# Reshaping a Nanobody Surface Against a YopX Domain Protein

The target was the YopX protein domain-containing protein from *Campylobacter*, possibly one domain of it. The binder was a nanobody, a single antibody domain that reaches its target mainly through three loops, CDR1 to CDR3. Residues are numbered straight along each chain, not by an antibody scheme.

Target sequence: MKLKDFDFRIADKEKARDYIYHFDPKKFMEKMLIDTSLYETLELELWSGVCDKRGFRIYEGDIIECEAKITGLYKKVRGSVIFKDRCFYVLVNKDIYKLNTLLNIKLLGNIHEKKELLKD

Starting nanobody: QVQLVETGGGLVQAGGSLRLSCATSGFTYSIYLMGWYRQAPGKERELVASIDSEGFRLYADSVKGRFTISRDNAKNTISLEMNSLKPDDTAVYYCNINSYSNPEEENWGQGTQVTVSS

Co-folded model of the target and the binder:
Amino acid sequence: MKLKDFDFRIADKEKARDYIYHFDPKKFMEKMLIDTSLYETLELELWSGVCDKRGFRIYEGDIIECEAKITGLYKKVRGSVIFKDRCFYVLVNKDIYKLNTLLNIKLLGNIHEKKELLKD
Amino acid sequence: QVQLVETGGGLVQAGGSLRLSCATSGFTYSIYLMGWYRQAPGKERELVASIDSEGFRLYADSVKGRFTISRDNAKNTISLEMNSLKPDDTAVYYCNINSYSNPEEENWGQGTQVTVSS
């Protein structure tokens, strides 16, 4: 993987609101060397390599709406983005769908700020 | 209240250039994604270009190589430099902003008319 094709964000599971953003990784790593308590609360979330039609990058932990083929028909579904077995998927209840097979992806939020979106 | 003000539209001959500008204000959250859309009569609004907070740019295929989007986070402005304009670029151009936290919130300006004569 070339470095230019790698991207991620930092999630603070104790401060979900206003902390799920693209940190400057260099400034963030400098802060971690000073304040090691951040090792306990922050999680790395990978960019899937996919953008929605507006240009939002889709990361691990994002909640999306999309169209998946279910029982021969395209249906609008909502789920969270996961990384499993070296691939990105959308988890819809107990089912997973490969992210790169889905249509009309639209970012709705993320599991840290708007987890209630998944209770439909 | 979020406000978006587009300027820079007008009438130009084919092959000419225009620069659109959008001033943004009144938001209480960090703006992640900024973009330009356009709508020609009888057509749906389509994305022309977007730019995220990291400077990543996305362009519609029909404008690649001719249009350039830029943003100035200190001034809360975005611009669209349009070169080699074609009659098919004739439309009302709208700017738009989105936050990552509320990506479904729609914020549209009044639009600015761009007319490209042959």
């Amino acid at each position: 993987m070339k470095l230019k094709d790698f991207d991620f964000r930092i999630a603070d599971k104790e401060k979900a609101r206003d902390y799920i953003y693209h940190f400057d990784p260099k400034k963030f790593m400098e802060k971690m060397l000073i304040d090691t308590s951040l090792y306990e609360t922050l999680e790395l979330e990978l960019w899937s390599g996919v953008c929605d039609k507006r240009g939002f990058r889709i990361y691990e932990g994002d909640i999306i709406e999309c169209e998946a083929k279910i029982t021969g028909l395209y249906k609008k579904v909502r789920g969270s983005v996961i990384f499993k077995d070296r691939c990105f998927y959308v988890l819809v209840n107990k089912d997973i769908y490969k992210l790169n097979t889905l249509l009309n992806i639209k970012l709705l939020g993320n599991i840290h700020e708007k987890k209630e979106l998944l209770k439909d | 209240q979020v406000q978006l003000v587009e300027t820079g539209g007008g009438l130009v001959q084919a092959g000419g250039s225009l620069r659109l500008s959008c001033a943004t204000s009144g938001f209480t959250y960090s703006i992640y994604l900024m973009g330009w859309y356009r709508q020609a009569p009888g057509k749906e609004r389509e994305l022309v270009a977007s730019i995220d907070s990291e400077g990543f740019r996305l362009y519609a295929d029909s404008v690649k190589g001719r249009f350039t989007i830029s943003r100035d986070n200190a001034k809360n402005t975005i611009s669209l430099e349009m070169n080699s304009l074609k009659p098919d670029d004739t439309a009302v151009y709208y700017c738009n902003i989105n936050s990552y936290s509320n990506p479904e919130e729609e914020n549209w300006g009044q639009g600015t008319q761009v007319t490209v004569s042959s």

Structures and outcomes alike were computed; nothing here was measured.

In the starting model, all three loops met the target. In CDR1, Tyr32 and Leu33 covered the target's Phe56, with Tyr32 also on its His22 and Leu33 on its Arg54 and Gly55. In CDR2, Ser50 hydrogen-bonded to the backbone of the target's Arg54, Asp52 formed a salt bridge with its Arg57, and the binder's own Phe56 lay against that same arginine. CDR3 contributed most. Tyr100 hydrogen-bonded to the target's Arg9, Asp62 and the backbone of Arg57, while its ring rested among Phe56, Tyr59 and Leu107. Pro103 sat against Phe56, Leu107, Leu108 and Gly109, and Glu104 paired with Lys106.

Each variant below was built on the baseline, meaning the best design so far, and compared with it.

## Y32N, L33A, S50N

This triple mutation was predicted to bind more weakly, so the baseline stayed as it was. Tyr32 and Leu33 had covered the target's Phe56, and Ser50 had bonded to the backbone of its Arg54. The model gave no reliable placement for the replacements. Alanine is smaller than leucine and asparagine more polar than tyrosine, so lost greasy contact is a plausible cause, though the three mutations cannot be separated.

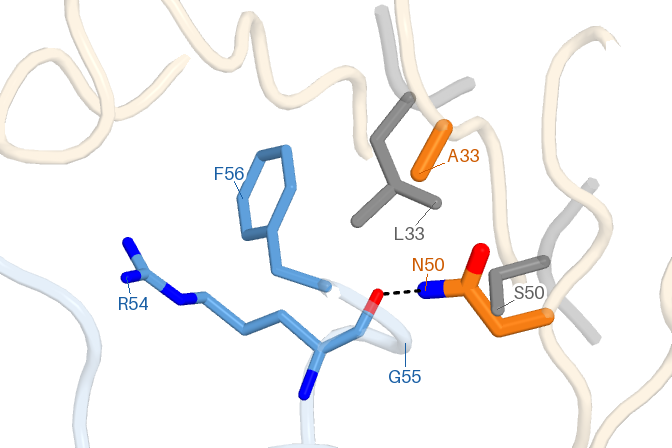
L33A and S50N near the target's Arg54, Gly55 and Phe56, with old side chains gray, new ones orange and target residues blue. Dashes in these pictures mark polar contacts in a single prediction; the text goes by what most predictions agree on, which may be fewer bonds.

## D52Y, N102Q, P103G

By the model, this variant was less likely to bind, and the baseline was kept. Asp52 had paired with the target's Arg57, Asn102 had hydrogen-bonded to its Lys114, and Pro103 had filled a greasy patch around Phe56 and Leu107. No trustworthy new contacts could be read. Tyrosine carries no negative charge for Arg57 and glycine has no side chain to fill the patch; either loss may have contributed.

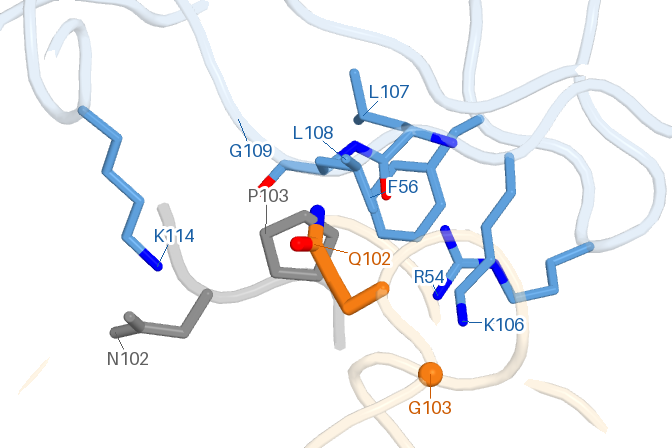
P103G and N102Q laid onto the earlier design's pose, near the target's Arg54, Phe56, Lys106 to Gly109 and Lys114.

## D52E, S53L, S101L

The model expected this variant to bind about as well as the baseline, which was retained. Glu52 kept the salt bridge to the target's Arg57 and added a hydrogen bond to that residue's backbone. Leu53 held no lasting contact, where Ser53 had only grazed His22. Leu101 gave up a hydrogen bond to the target's Glu113, resting against it instead while its own backbone bonded to Lys114. Tyr32 also let go of His22 and the target's Phe56. Gains and losses probably offset each other.

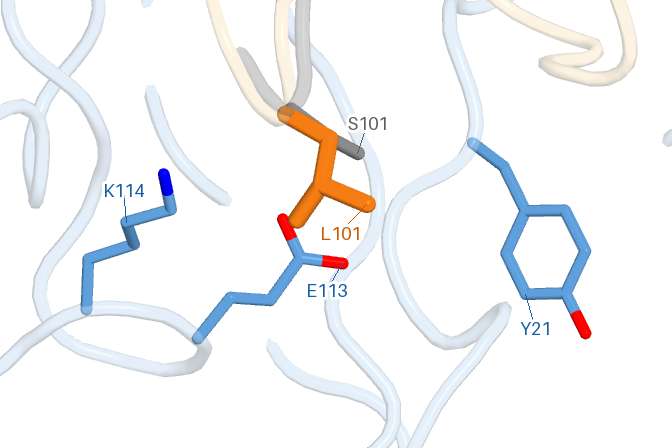
S101L beside the target's Tyr21, Glu113 and Lys114.

## F56L

This single mutation in CDR2 left predicted binding about unchanged, and the baseline stood. The binder's Phe56 had lain against the target's Arg57, and Leu56 did the same. Both side chains are greasy and uncharged, which probably explains why the swap mattered so little.

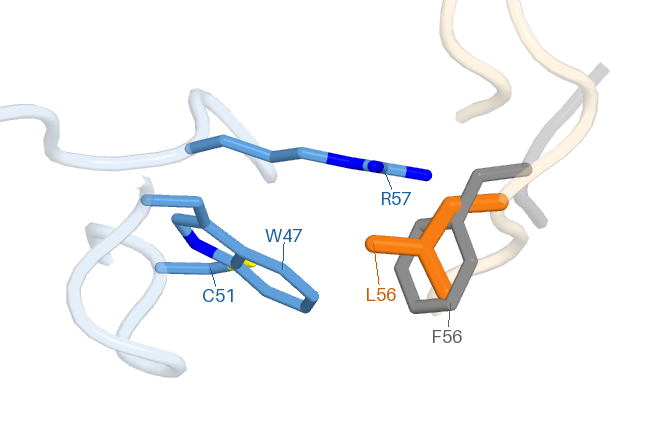
F56L near the target's Trp47, Cys51 and Arg57.

## F56L, L58N, E104P

This variant was predicted to bind more weakly and was not carried forward. F56L alone had been neutral, so suspicion falls on the other two mutations or on the combination. Leu58 had made only light contact with the target's Lys53, Arg54 and Gly55. Glu104 had paired with Lys106 and rested on Leu108. The new arrangement was too uncertain to read, but proline cannot supply the negative charge that Lys106 had faced.

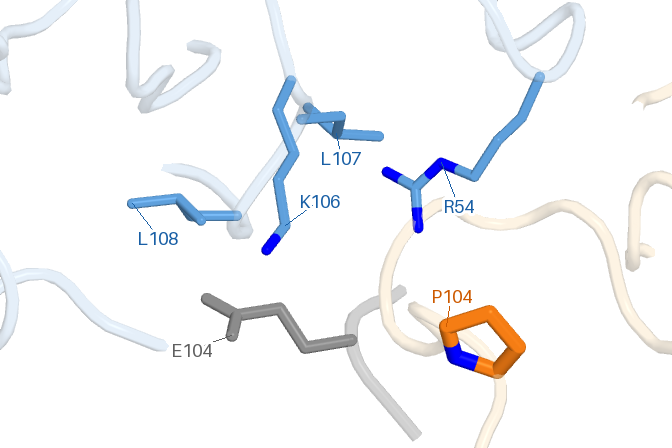
E104P laid onto the earlier design's pose, near the target's Arg54, Lys106, Leu107 and Leu108.

## L33Y, S53N

Here too the variant was less likely to bind, by the model, and the baseline remained. Leu33 had nestled against the target's Arg54, Gly55 and Phe56, whereas Ser53 had only brushed His22. The replacements had no dependable placement. Tyrosine is much bulkier than leucine and may have crowded this close-fitting spot, although S53N was changed at the same time.

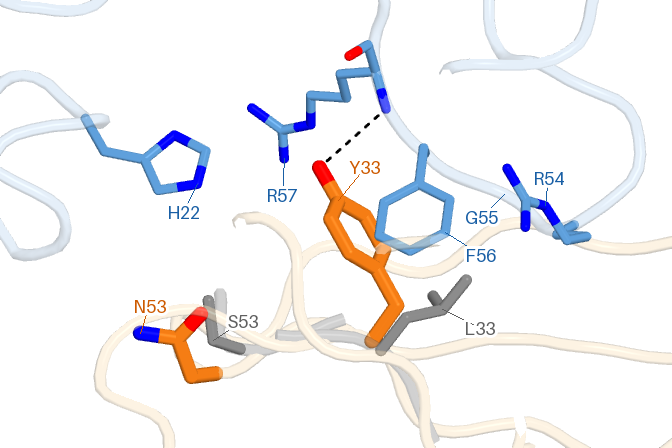
L33Y and S53N near the target's His22 and Arg54 to Arg57.

## S50D, Y100Q, N102E

This variant was predicted to bind more weakly, leaving the baseline in place. It altered three hydrogen-bonding residues: Ser50, facing the backbone of the target's Arg54; Asn102, facing Lys114; and Tyr100, at the center of CDR3. Their new contacts could not be resolved. Glutamine is polar but has no aromatic ring to lay against the target's Phe56 and Leu107, a likely part of the loss.

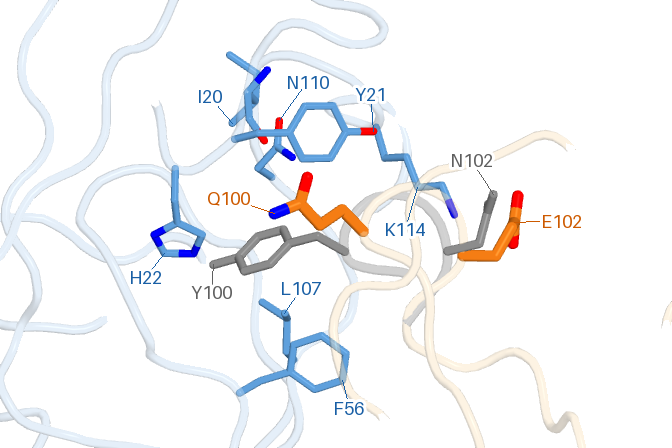
Y100Q and N102E laid onto the earlier design's pose, near the target's Ile20 to His22, Phe56, Leu107, Asn110 and Lys114.

## L33I, S50L, F56L

The model rated this variant less likely to bind, so the baseline did not move. F56L had been neutral alone, which points toward the two other mutations or their combination. Leu33 had covered the target's Arg54, Gly55 and Phe56, and Ser50 had bonded to the backbone of Arg54. The variant's own contacts stayed unclear. A leucine side chain cannot hydrogen-bond, so S50L probably cost that link.

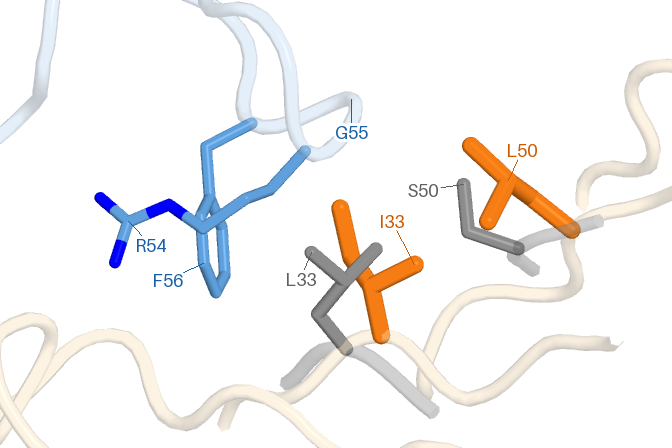
L33I and S50L near the target's Arg54, Gly55 and Phe56.

## Y100S, P103N

This pair was predicted to bind more weakly, and the baseline was kept. Tyr100 and Pro103 had both pressed on the target's Phe56 and Leu107, with Pro103 also bonding through its own backbone to Arg54. The model offered no clear view of their replacements. Serine is small and asparagine is polar, so the greasy patch was probably left poorly covered.

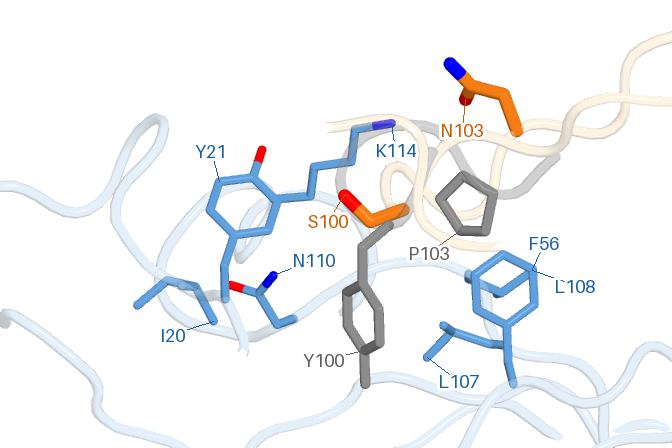
Y100S and P103N laid onto the earlier design's pose, near the target's Ile20, Tyr21, Phe56, Leu107, Leu108, Asn110 and Lys114.

## S101R

This variant was predicted to bind about as tightly as the baseline, which was not replaced. Ser101 had hydrogen-bonded to the target's Glu113. Arg101 lay against that glutamate, and its own backbone bonded to Lys114, but it also came near the target's Arg17. Repulsion between the two positive charges may have cancelled any benefit.

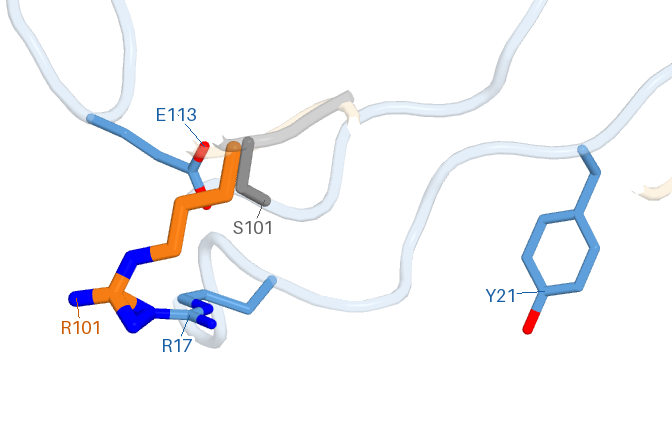
S101R near the target's Arg17, Tyr21 and Glu113.

## D52E

On its own, this mutation was predicted to bind more tightly, and the variant became the new baseline. Glu52 preserved the salt bridge to the target's Arg57, lay along that residue and hydrogen-bonded to its backbone. Around it, Ile31 met the target's Ile20 and the binder's Phe56 reached Trp47, while Tyr32 lost His22 and the target's Phe56. Glutamate keeps aspartate's charge on a longer side chain, which probably helped it engage Arg57 more fully.

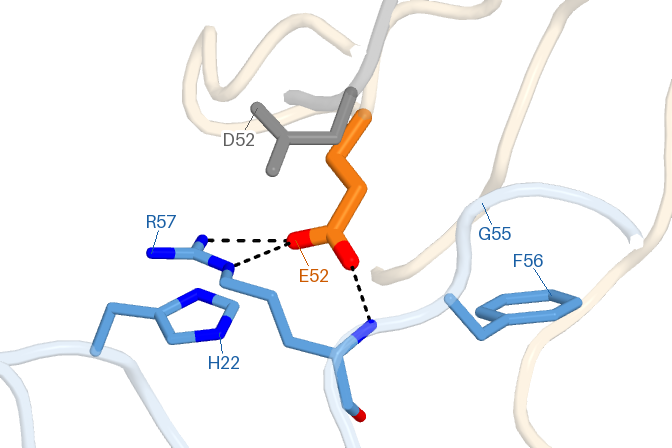
D52E near the target's His22, Gly55, Phe56 and Arg57.

## Y100F

This variant was predicted to bind far more weakly, so the baseline with Glu52 stayed. In that baseline, Tyr100 hydrogen-bonded to the target's Arg9, Asp62 and Asn110 and rested on Phe56 and Leu107. Phenylalanine's position was not reliably modelled. It keeps the ring but lacks the hydroxyl group, and since nothing else changed, the loss of hydrogen bonding is the likeliest reason.

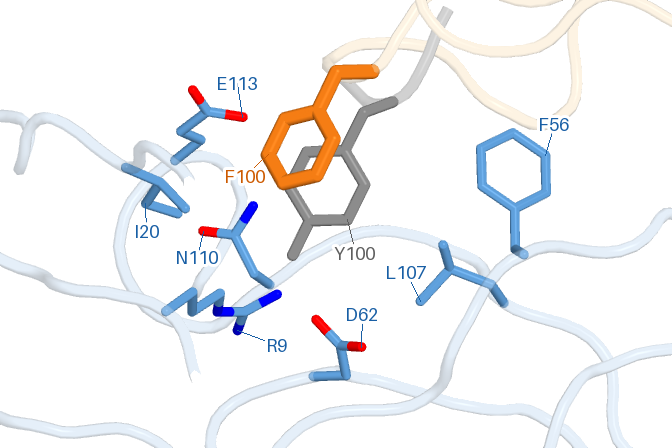
Y100F near the target's Arg9, Ile20, Phe56, Asp62, Leu107, Asn110 and Glu113.

## L58N, N98G, S99D

By the model, this variant was more likely to bind, and all three mutations were carried forward. Their own contacts do not explain the gain: Asn58 touched nothing lastingly, Gly98 only skimmed the target's Phe56 where Asn98 had rested on it, and Asp99 touched that residue as lightly as Ser99 had. Elsewhere, the framework's Tyr37 gained a hydrogen bond to the backbone of the target's Arg54, though Leu33 lost contact with Arg54 and Glu52 lost its bond to Arg57's backbone. The Tyr37 contact may have helped, but no single mutation can be credited.

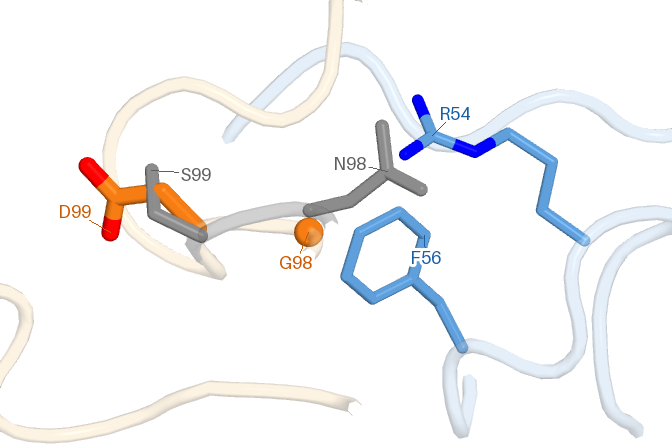
N98G and S99D near the target's Arg54 and Phe56.

## I31N, F56R

This pair was predicted to bind more tightly, and the variant became the baseline. Ile31 had rested on the target's Tyr19 and Tyr21; Asn31 hydrogen-bonded to the backbones of Ile20 and His22. The binder's Phe56 had touched His22, whereas Arg56 formed a salt bridge with Asp7 and hydrogen-bonded to the backbones of Lys4 and Phe6, despite lying near the positive Arg57. The new polar and charged contacts probably account for the gain, but the two mutations were not tested apart.

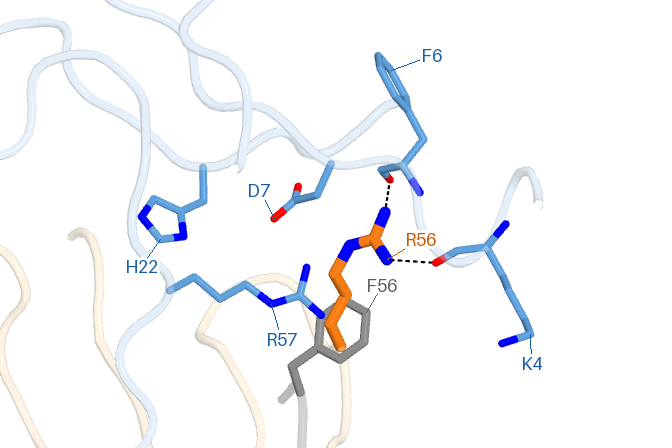
F56R near the target's Lys4, Phe6, Asp7, His22 and Arg57.

## E52D, R56F

This variant was predicted to bind far more weakly, so Glu52 and Arg56 stayed in the baseline. Asp52 still paired with the target's Arg57. Phe56 rested on Trp47 and Arg57 but lost every link to Lys4, Phe6 and Asp7, and Asn31 lost its backbone hydrogen bonds as well. An uncharged ring cannot replace arginine's pairing with Asp7, a probable contributor, though both positions changed.

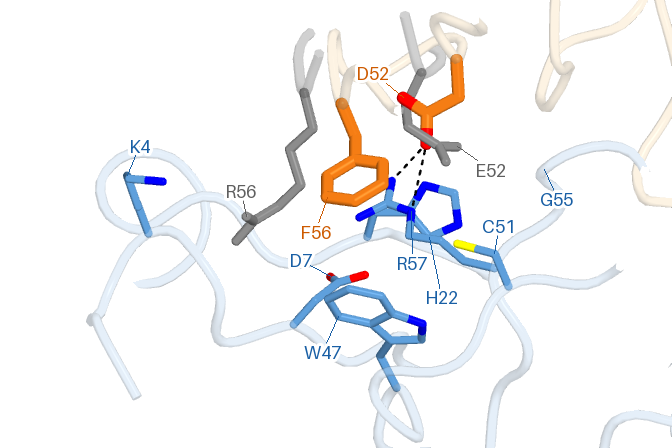
R56F and E52D near the target's Lys4, Asp7, His22, Trp47, Cys51, Gly55 and Arg57.

## R56K

The model saw no clear difference in binding, and the baseline kept Arg56. Lys56 retained the salt bridge with the target's Asp7 and the hydrogen bond to Phe6's backbone, losing only the one to Lys4's. The shared positive charge probably explains the near-equivalence.

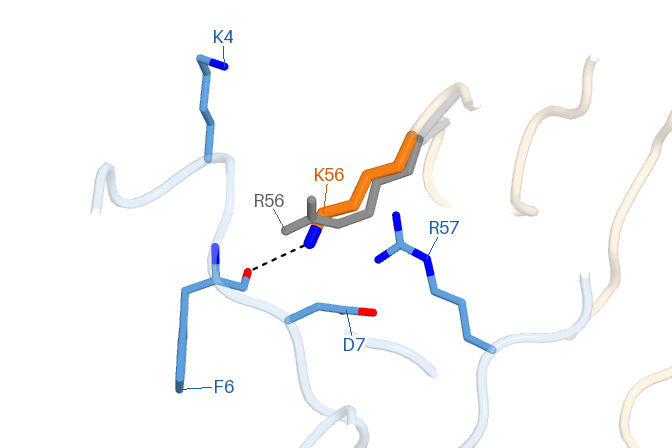
R56K near the target's Lys4, Phe6, Asp7 and Arg57.

## I97L, Y100H

This variant was predicted to bind far more weakly and was not carried forward. Leu97 grazed the target's Arg54 just as Ile97 had. His100 kept Phe56, Leu107 and the bond to Arg57's backbone, and gained Tyr59 but lost His22. Asn31 also gave up its bonds to the backbones of Ile20 and His22. Histidine's smaller, more polar ring may suit the site less well, but these contacts do not fully explain so large a drop.

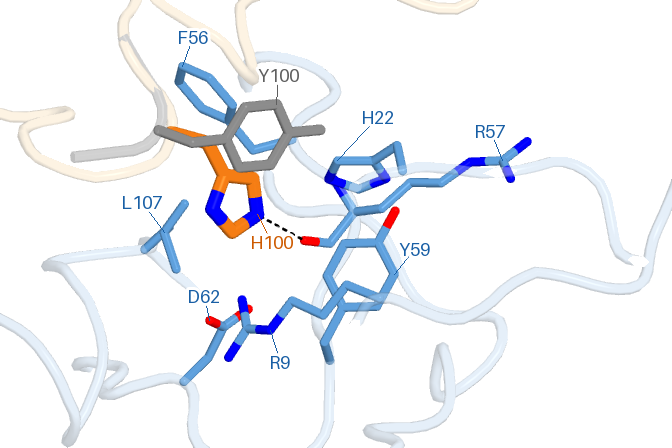
Y100H near the target's Arg9, His22, Phe56, Arg57, Tyr59, Asp62 and Leu107.

## E106G

This single mutation was predicted to bind more weakly, and the baseline was unchanged. Glu106 had only lightly touched the target's Arg54, and Gly106 made no lasting contact. Asn31 again lost its backbone bonds to Ile20 and His22. Removing a negative charge near Arg54 may have mattered, though so slight a contact is thin evidence.

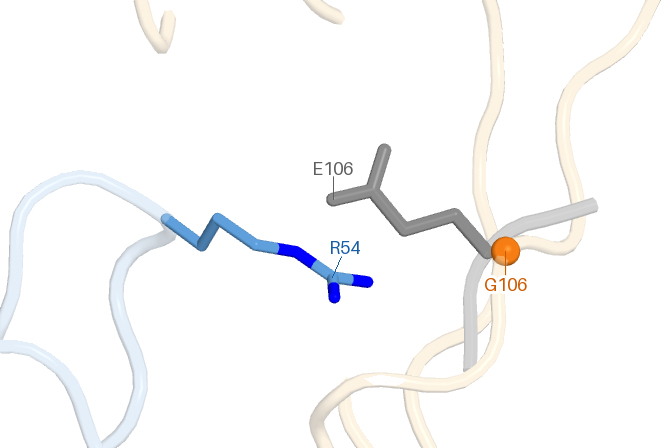
E106G near the target's Arg54.

## The final design

The best design was the baseline set by I31N and F56R, which also carried D52E, L58N, N98G and S99D. It was predicted to bind far more tightly than the starting nanobody.

Final nanobody: QVQLVETGGGLVQAGGSLRLSCATSGFTYSNYLMGWYRQAPGKERELVASIESEGRRNYADSVKGRFTISRDNAKNTISLEMNSLKPDDTAVYYCNIGDYSNPEEENWGQGTQVTVSS

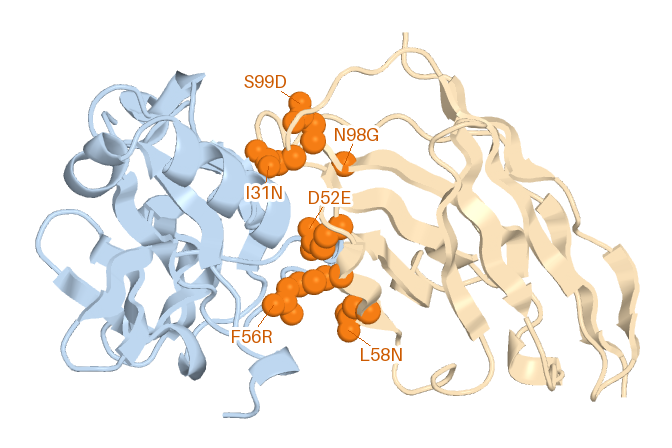
The whole final complex, with the target pale blue, the binder pale orange and the side chains that differ from the start as orange spheres.

## What this target wants from a binder

The predictions favored a binder that matched the target's charges around a greasy center. Tyr100 was the clearest anchor: phenylalanine alone caused a large predicted loss, and glutamine, serine and histidine all appeared in weaker variants. The site seems to want both an aromatic ring and a hydroxyl group there.

Position 52 called for a negative charge facing the target's Arg57, with glutamate favored over aspartate when tested alone. Position 56 depended on its surroundings. Phenylalanine and leucine were interchangeable early on; later, arginine and lysine performed alike, both pairing with Asp7. Returning to phenylalanine, together with E52D, was heavily penalized. Asparagine at 31 suited the exposed backbone of Ile20 and His22, although its benefit was never separated from that of Arg56.

Other lessons are more tentative. Leu33, Ser50, Asn102, Pro103 and Glu104 are best left alone, since every replacement tried appeared in a weaker variant, but always alongside other mutations. Glu106 was worth keeping on the evidence of a single mutation. Position 101 was more forgiving: arginine was neutral alone, as was leucine in company.

The predictions advised against stripping negative charge from around the target's Arg54, Arg57 and Lys106, or leaving the patch formed by Phe56, Leu107 and Leu108 thinly covered. The gain that came with L58N, N98G and S99D is a reminder that visible contacts do not explain everything.